# Editing an antibody Fv against ThiS

The target is the sulfur carrier protein ThiS from Actinomycetes: MNDTKAPLILNGQAEAHAELSVLELIRRETGLALGADGRTAEGTSPGLAAAVNDEVVPRSAWAGTPLQPGDRIELLSAVQGG

The starting Fv, with heavy (HC) and light (LC) chains each numbered sequentially: VH: QVQLQESGPGLVKPSETLSLTCTVSGFSLTDAVIHWVRQAPGKGLEWLGVIVFEGAILYNTPFTSRLTISVDTSKNQFSLKLSSVTAADTAVYYCARHEKGRLVHWGQGTLVTVSS VL: EIVLTQSPDFQSVTPKEKVTITCRASQSISSRLHWYQQKPDQSPKLLIKHASTLESGIPSRFSGSGSGTDFTLTINSLEAEDAATYYCQQSSGFRLTFGQGTKLEIK

Folding the sequences together gives this model.
Amino acid sequence: MNDTKAPLILNGQAEAHAELSVLELIRRETGLALGADGRTAEGTSPGLAAAVNDEVVPRSAWAGTPLQPGDRIELLSAVQGG
Amino acid sequence: QVQLQESGPGLVKPSETLSLTCTVSGFSLTDAVIHWVRQAPGKGLEWLGVIVFEGAILYNTPFTSRLTISVDTSKNQFSLKLSSVTAADTAVYYCARHEKGRLVHWGQGTLVTVSS
Amino acid sequence: EIVLTQSPDFQSVTPKEKVTITCRASQSISSRLHWYQQKPDQSPKLLIKHASTLESGIPSRFSGSGSGTDFTLTINSLEAEDAATYYCQQSSGFRLTFGQGTKLEIK
């Protein structure tokens, strides 16, 4: 049996592990061209908060936080009402 | 020298809205994660909610319909409003700065009494 | 939701004795458990982080242990100034949970 890396758990849903930082995950989820500071060239932020394994990862740490096999990630945004 | 200081009205009448501010200094708002916690007299600590600056706001479930947390960057102030208050909302209210899952810096607290 | 249950709720203690306070989590939280001290009319103060790591400036008579669901705060030789209420706390993503508190009084 091949030893595949443990999946990432994003908002409770398993997905295959990929070599991503928190910033790269947020780029993927938002489609935004975010710089290393977690902002667009215009200075706009995505309006998200991130936690990895129940620890908040602040915006300034997104680029420097690699995801590890089995990491549980929570991305929180404003609640959408119906 | 991180500092947080709560300010509020002291006394609020039942059914009205309680409004508090938390003035902060000694750290950048860019990464700020600020929690609100209250403590009824003689009782334990109760988590109310959290604001991640320019990110998201999350309220504790019992308070979702009455609680509003916000920030005014021009004043370095975080704010809390609790609507439709009753005597059960009498408490010392704290703001506290989050670091890695724990509350490292706390304000001194401000007592709010709900009474006629 | 994770519930933290402390024991005892209250304890009358003699100076220089060893005091033990427990905190039980309703499900495993690994080592993400922190302890606070609150003296009368003061805000809480962080004592122990990540179950067992002493916060800077906290006297060495305080120690913490545990992992998973069962955690212990120990004061190895109680001093009069340690009369306070002690809280455990965990975070679950962005949510915090506190134990109900343990009040220590000096006999």

All structures and binding outcomes here are computed predictions rather than measurements.

## Design 1

Leucine in place of HC Gly101, with methionine in place of LC Ser92, leaves the Fv a much weaker predicted binder. The original residues only graze target Glu55 and Asp54, respectively. Larger hydrophobic groups may suit this acidic edge poorly, but the variant cannot be placed reliably, so no new contacts test that idea.

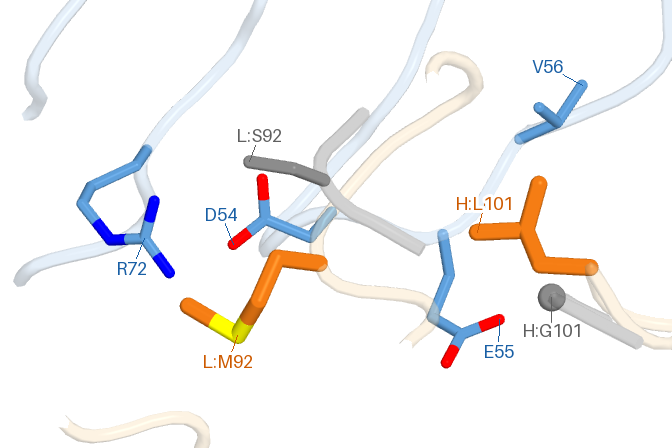
LC Ser92 to methionine and HC Gly101 to leucine, overlaid on the earlier pose, with old side chains gray, new ones orange and target Asp54, Glu55, Val56 and Arg72 blue. Dashes in these pictures mark polar contacts in a single prediction; the text follows the consensus of the predictions, so the two can differ.

## Design 2

Serine in place of HC Asp31, lysine in place of LC Arg32 and aspartate in place of LC Ser91 sharply reduce predicted affinity. In the incumbent, still the starting Fv, HC Asp31 hydrogen-bonds to target Ser60, while LC Arg32 and Ser91 hold target Asp54. No dependable pose emerges, though a new carboxylate beside that target aspartate could well be repelled.

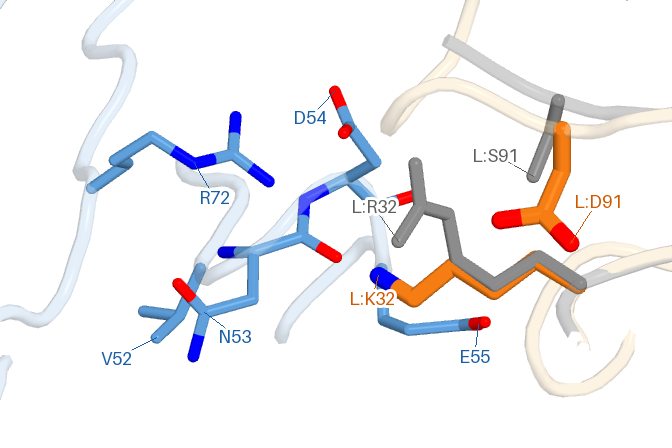
LC Arg32 to lysine and Ser91 to aspartate, overlaid on the earlier pose near target Asp54, Glu55 and Arg72.

## Design 3

With threonine in place of HC Glu54 and tyrosine in place of LC Arg32, modelled engagement wanes steeply. The original side chains form salt bridges with target Arg39 and Asp54, respectively. Neutral replacements cannot keep those pairings, which may explain the loss, although the new binding geometry is uncertain.

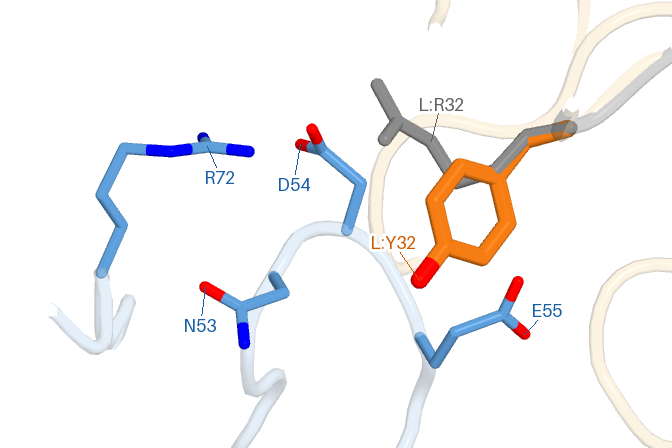
LC Arg32 to tyrosine, overlaid on the earlier pose near target Asn53, Asp54 and Glu55.

## Design 4

Arginine in place of HC Ala56 and asparagine in place of LC Ser92 leave a far weaker predicted binder. The alanine rests against target Leu76, and the serine just brushes target Asp54. A long, charged side chain seems a poor partner for that leucine, but without a trustworthy pose I cannot assign blame.

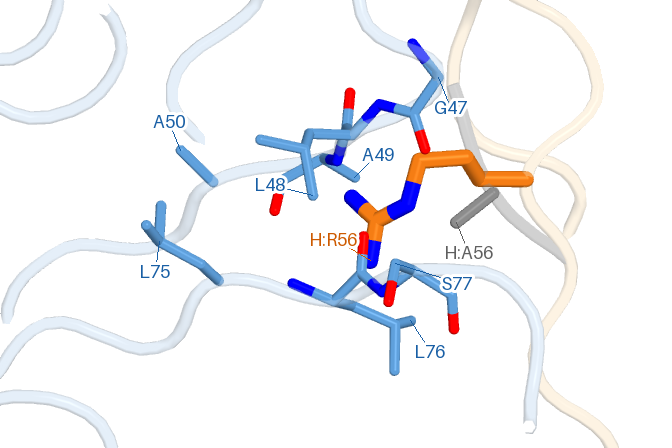
HC Ala56 to arginine, overlaid on the earlier pose near target Gly47, Ala49 and Leu76.

## Design 5

Serine in place of HC Asp31, aspartate in place of HC Phe53 and tryptophan in place of HC Glu54 greatly reduce computed affinity. The phenylalanine has no lasting contact to lose, whereas HC Asp31 engages target Pro58 and Ser60, and HC Glu54 pairs with target Arg39. Removing those acids is a plausible cause, but the complex is too uncertain to confirm it.

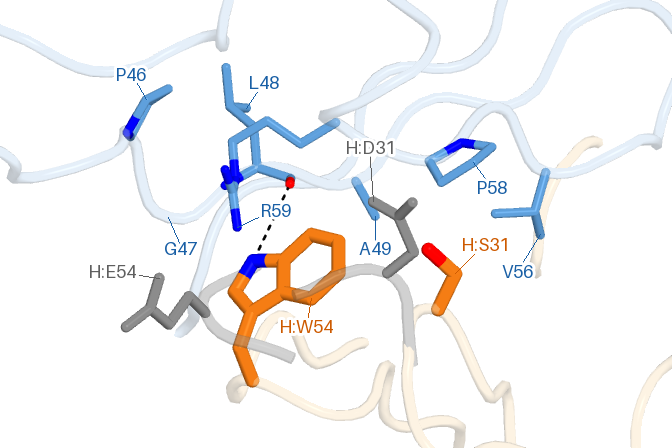
HC Glu54 to tryptophan and Asp31 to serine, with target Gly47, Pro58 and Arg59.

## Design 6

With aspartate in place of HC Phe53 and proline in place of HC Ala56, predicted engagement intensifies greatly, and both edits pass into a new incumbent. Where the phenylalanine made no stable contact, HC Asp53 lies against target Pro58 and Arg59 and hydrogen-bonds with the latter. The alanine touched only target Leu76, while HC Pro56 spreads across target Gly47, Leu48, Ala49, Leu76, Ser77 and Ala78.

The compact, nonpolar ring probably fits this uncharged patch, and an acid suits the neighbourhood of an arginine, though their contributions cannot be separated. Nearby, the HC Thr30 backbone gains a hydrogen bond to target Arg59, while the HC Glu54 backbone releases target Ser45 and Arg59.

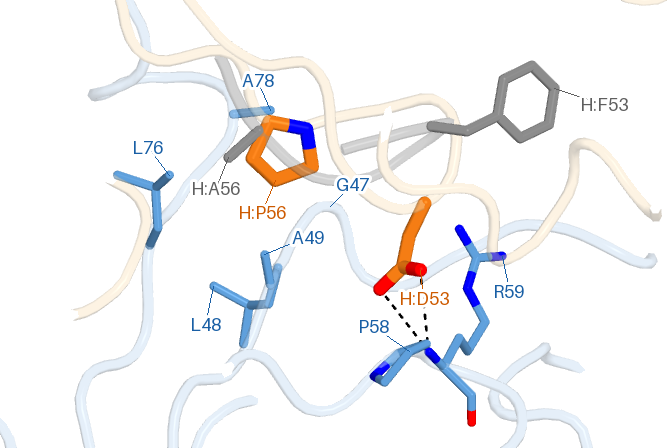
HC Ala56 to proline and Phe53 to aspartate, with target Ala49, Pro58, Arg59 and Leu76.

## Design 7

Aspartate in place of HC Thr30, threonine in place of HC Ile57 and histidine in place of LC Ser91 leave a stronger predicted binder, which becomes the incumbent. HC Asp30 keeps the backbone hydrogen bond to target Arg59 and adds salt bridges to target Arg39 and Arg59. HC Asp53 trades its hydrogen bonds with target Arg59 for a salt bridge.

LC Ser91 was by now only skimming target Asp54, whereas the histidine leans on target Glu55 and hydrogen-bonds to it. HC position 57 stays marginal. I suspect the added charge pairing and the histidine's reach both help, but neither is isolated.

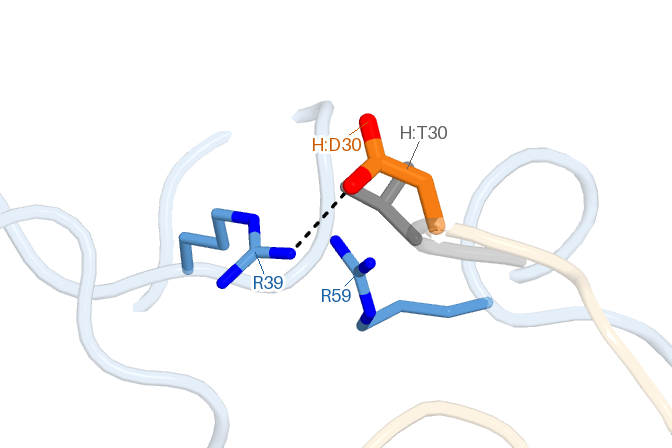
HC Thr30 to aspartate, with target Arg39 and Arg59.

## Design 8

Glutamate in place of LC His91 and tyrosine in place of LC Gly93 sharply reduce expected affinity. The glutamate gives up the histidine's hold on target Glu55 and brings negative charge to an acidic loop. The tyrosine hydrogen-bonds to target Asp54 and Arg72, but the glycine's backbone bonds to that aspartate vanish, and LC Phe94 loses target Glu74. The new side-chain contacts apparently cannot make up the difference.

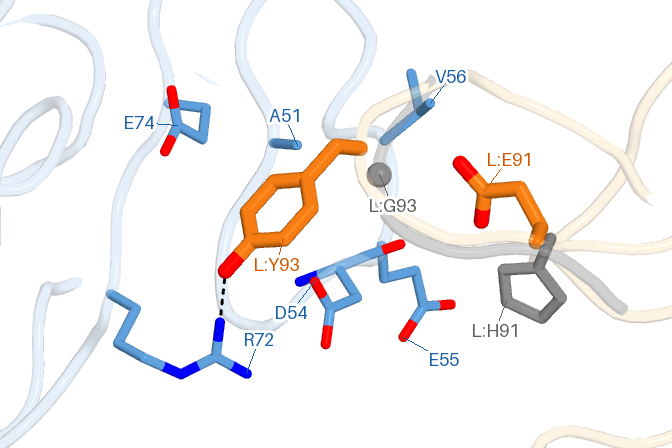
LC Gly93 to tyrosine and His91 to glutamate, with target Asp54, Glu55, Arg72 and Glu74.

## Design 9

With threonine in place of HC Asp30 and phenylalanine in place of HC Asp53, modelled engagement wanes. These reversions remove the aspartates' salt bridges to target Arg39 and Arg59, leaving a backbone hydrogen bond and a glancing touch on the latter. HC Glu54 picks up a bridge to target Arg59, but some packing is lost elsewhere. The result suggests that the aspartates, taken together, are useful partners for this basic patch.

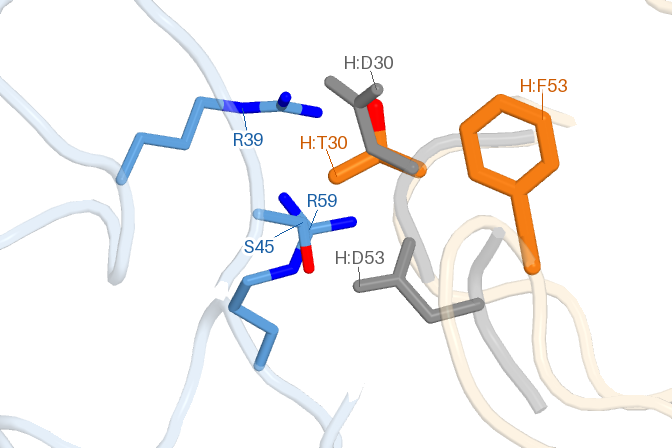
HC Asp30 to threonine and Asp53 to phenylalanine, with target Arg39, Ser45 and Arg59.

## Design 10

Threonine in place of HC Asp30, phenylalanine in place of HC Asp53 and lysine in place of HC Leu58 leave a weaker predicted binder than the incumbent. The aspartates' salt bridges disappear again. The lysine preserves the leucine's contact with target Leu76 and pairs with target Glu74. That is sensible chemistry, but it does not rescue the reversions.

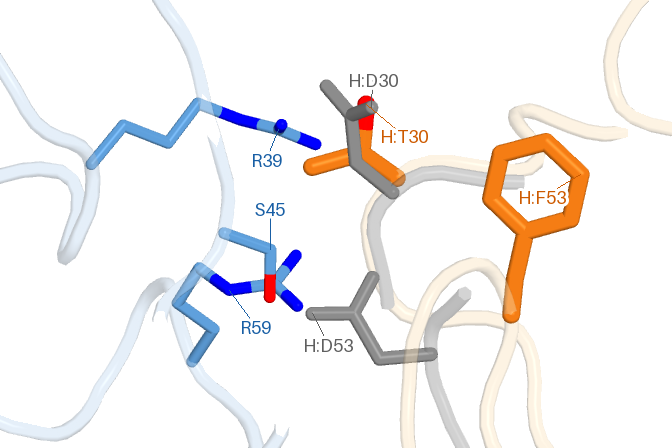
HC Asp30 to threonine and Asp53 to phenylalanine, beside target Arg39, Ser45 and Arg59.

## Design 11

Leucine in place of HC Asp31 and lysine in place of LC Arg32 greatly reduce predicted affinity. The aspartate hydrogen-bonds to the backbone of target Arg59 and Ser60 and to the serine's side chain, while leucine merely rests against that serine. The lysine keeps the salt bridge to target Asp54 and also reaches target Asn53 and Glu55. The lost hydrogen bonds therefore look the likelier cause, although the edits are not tested separately.

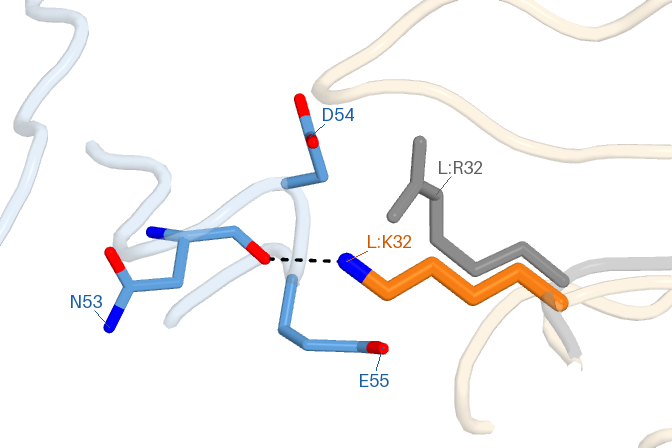
LC Arg32 to lysine, with target Asn53, Asp54 and Glu55.

## Design 12

With phenylalanine in place of HC Val52 and lysine in place of HC Thr57, computed engagement persists essentially unchanged, and the incumbent stays. The ring retains the valine's contact with target Ala49 and extends to target Val56, while the lysine, like the threonine, hardly reaches target Leu76. HC Glu54 also gains bonds to target Ser45 and Arg59. The contacts do not explain why these additions bring no benefit.

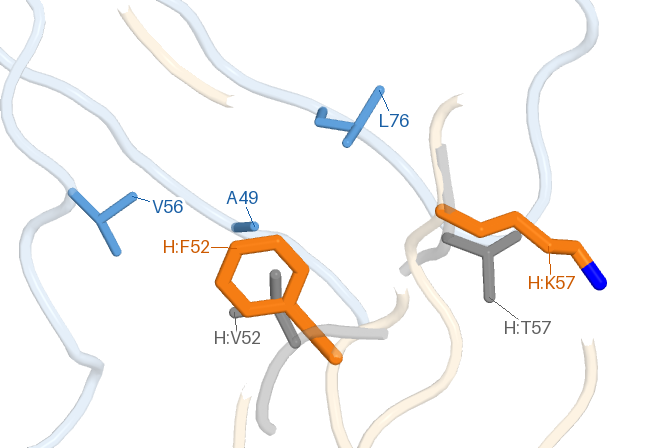
HC Val52 to phenylalanine and Thr57 to lysine, with target Ala49, Val56 and Leu76.

## Design 13

Leucine in place of HC Asp31 and glutamate in place of LC Ser92 leave a much weaker predicted binder. The leucine touches target Pro58 but forfeits the aspartate's hydrogen bonds, and neighbouring HC Asp30 loses its salt bridges. The glutamate finds no steady partner where the serine grazed target Asp54. A repeated loss with this leucine strengthens the case for HC Asp31, though repulsion of the glutamate could contribute.

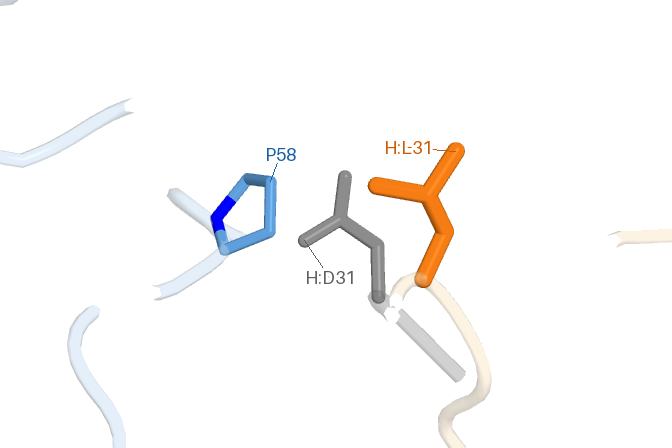
HC Asp31 to leucine beside target Pro58, with the old binder overlaid on the new pose.

## Design 14

Phenylalanine in place of HC Asp53, alanine in place of HC Pro56 and serine in place of LC His91 steeply reduce modelled affinity. The aspartate's bridge to target Arg59 goes, the proline's broad footprint shrinks to target Ala78, and LC position 91 exchanges target Glu55 for the backbone of target Asp54. The drop is larger than in design 9, which also restores HC Phe53, hinting that the proline, the histidine or both matter considerably.

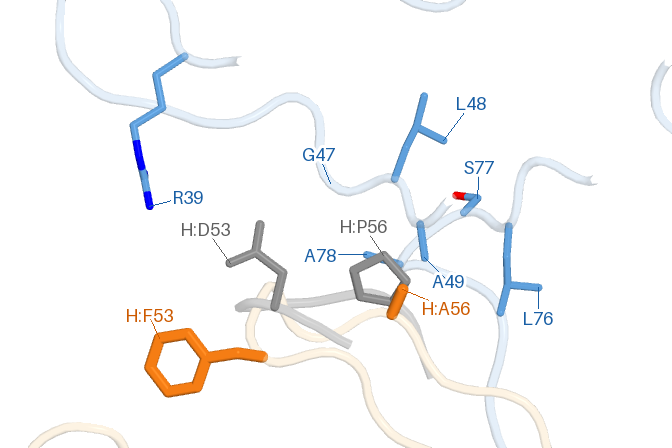
HC Pro56 to alanine and Asp53 to phenylalanine, with target Arg39, Ala49, Leu76 and Ala78.

## Design 15

With serine in place of HC Asp31, aspartate in place of HC Glu54 and isoleucine in place of LC Gly93, predicted engagement wanes sharply. The serine keeps contact with target Pro58 but none of the hydrogen bonds. The isoleucine meets target Glu74, while the glycine's backbone bonds to target Asp54 disappear. HC Asp54 still pairs with target Arg39 and adds target Arg59, so I suspect the other edits.

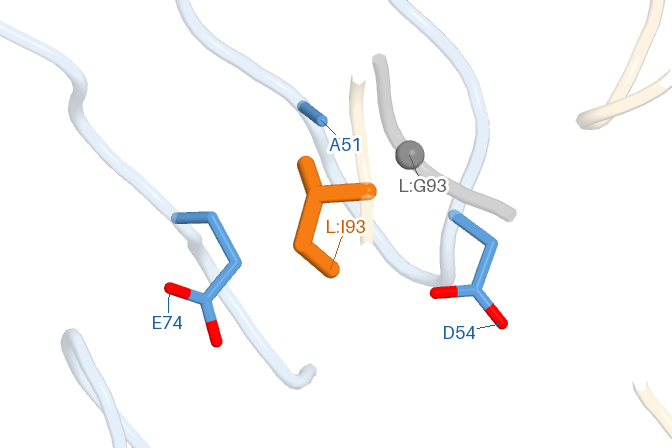
LC Gly93 to isoleucine, with target Ala51, Asp54 and Glu74.

## The final design and what ThiS wants

Design 7 is the best overall and is predicted to bind far better than the start. It carries HC Asp30, Asp53, Pro56 and Thr57, together with LC His91.

Its sequence is: VH: QVQLQESGPGLVKPSETLSLTCTVSGFSLDDAVIHWVRQAPGKGLEWLGVIVDEGPTLYNTPFTSRLTISVDTSKNQFSLKLSSVTAADTAVYYCARHEKGRLVHWGQGTLVTVSS VL: EIVLTQSPDFQSVTPKEKVTITCRASQSISSRLHWYQQKPDQSPKLLIKHASTLESGIPSRFSGSGSGTDFTLTINSLEAEDAATYYCQQHSGFRLTFGQGTKLEIK

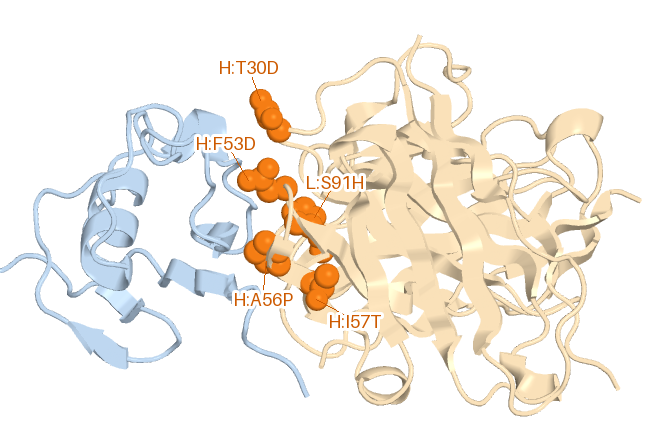
The whole final complex, with the target pale blue, the binder pale orange and side chains that differ from the start as orange spheres.

The predictions favor acids at HC positions 30, 53 and 54, facing target Arg39 and Arg59, and an aspartate at HC 31 to hydrogen-bond around target Ser60. On the target's strands they favor nonpolar packing around Ala49 and Leu76, supplied by HC Pro56 alongside HC Val52, HC Leu58 and the never-edited LC Phe94. At the target's acidic Asp54 and Glu55, they favor a positive LC Arg32, a hydrogen-bonding LC His91 and a glycine at LC 93 whose backbone can approach closely.

HC positions 52 and 57 appear to tolerate some change. Because every edit comes with others, the cautions remain inferences: avoid removing the HC acids, putting a long charged residue at HC 56, adding LC acids beside the target's acidic loop, or enlarging LC Gly93.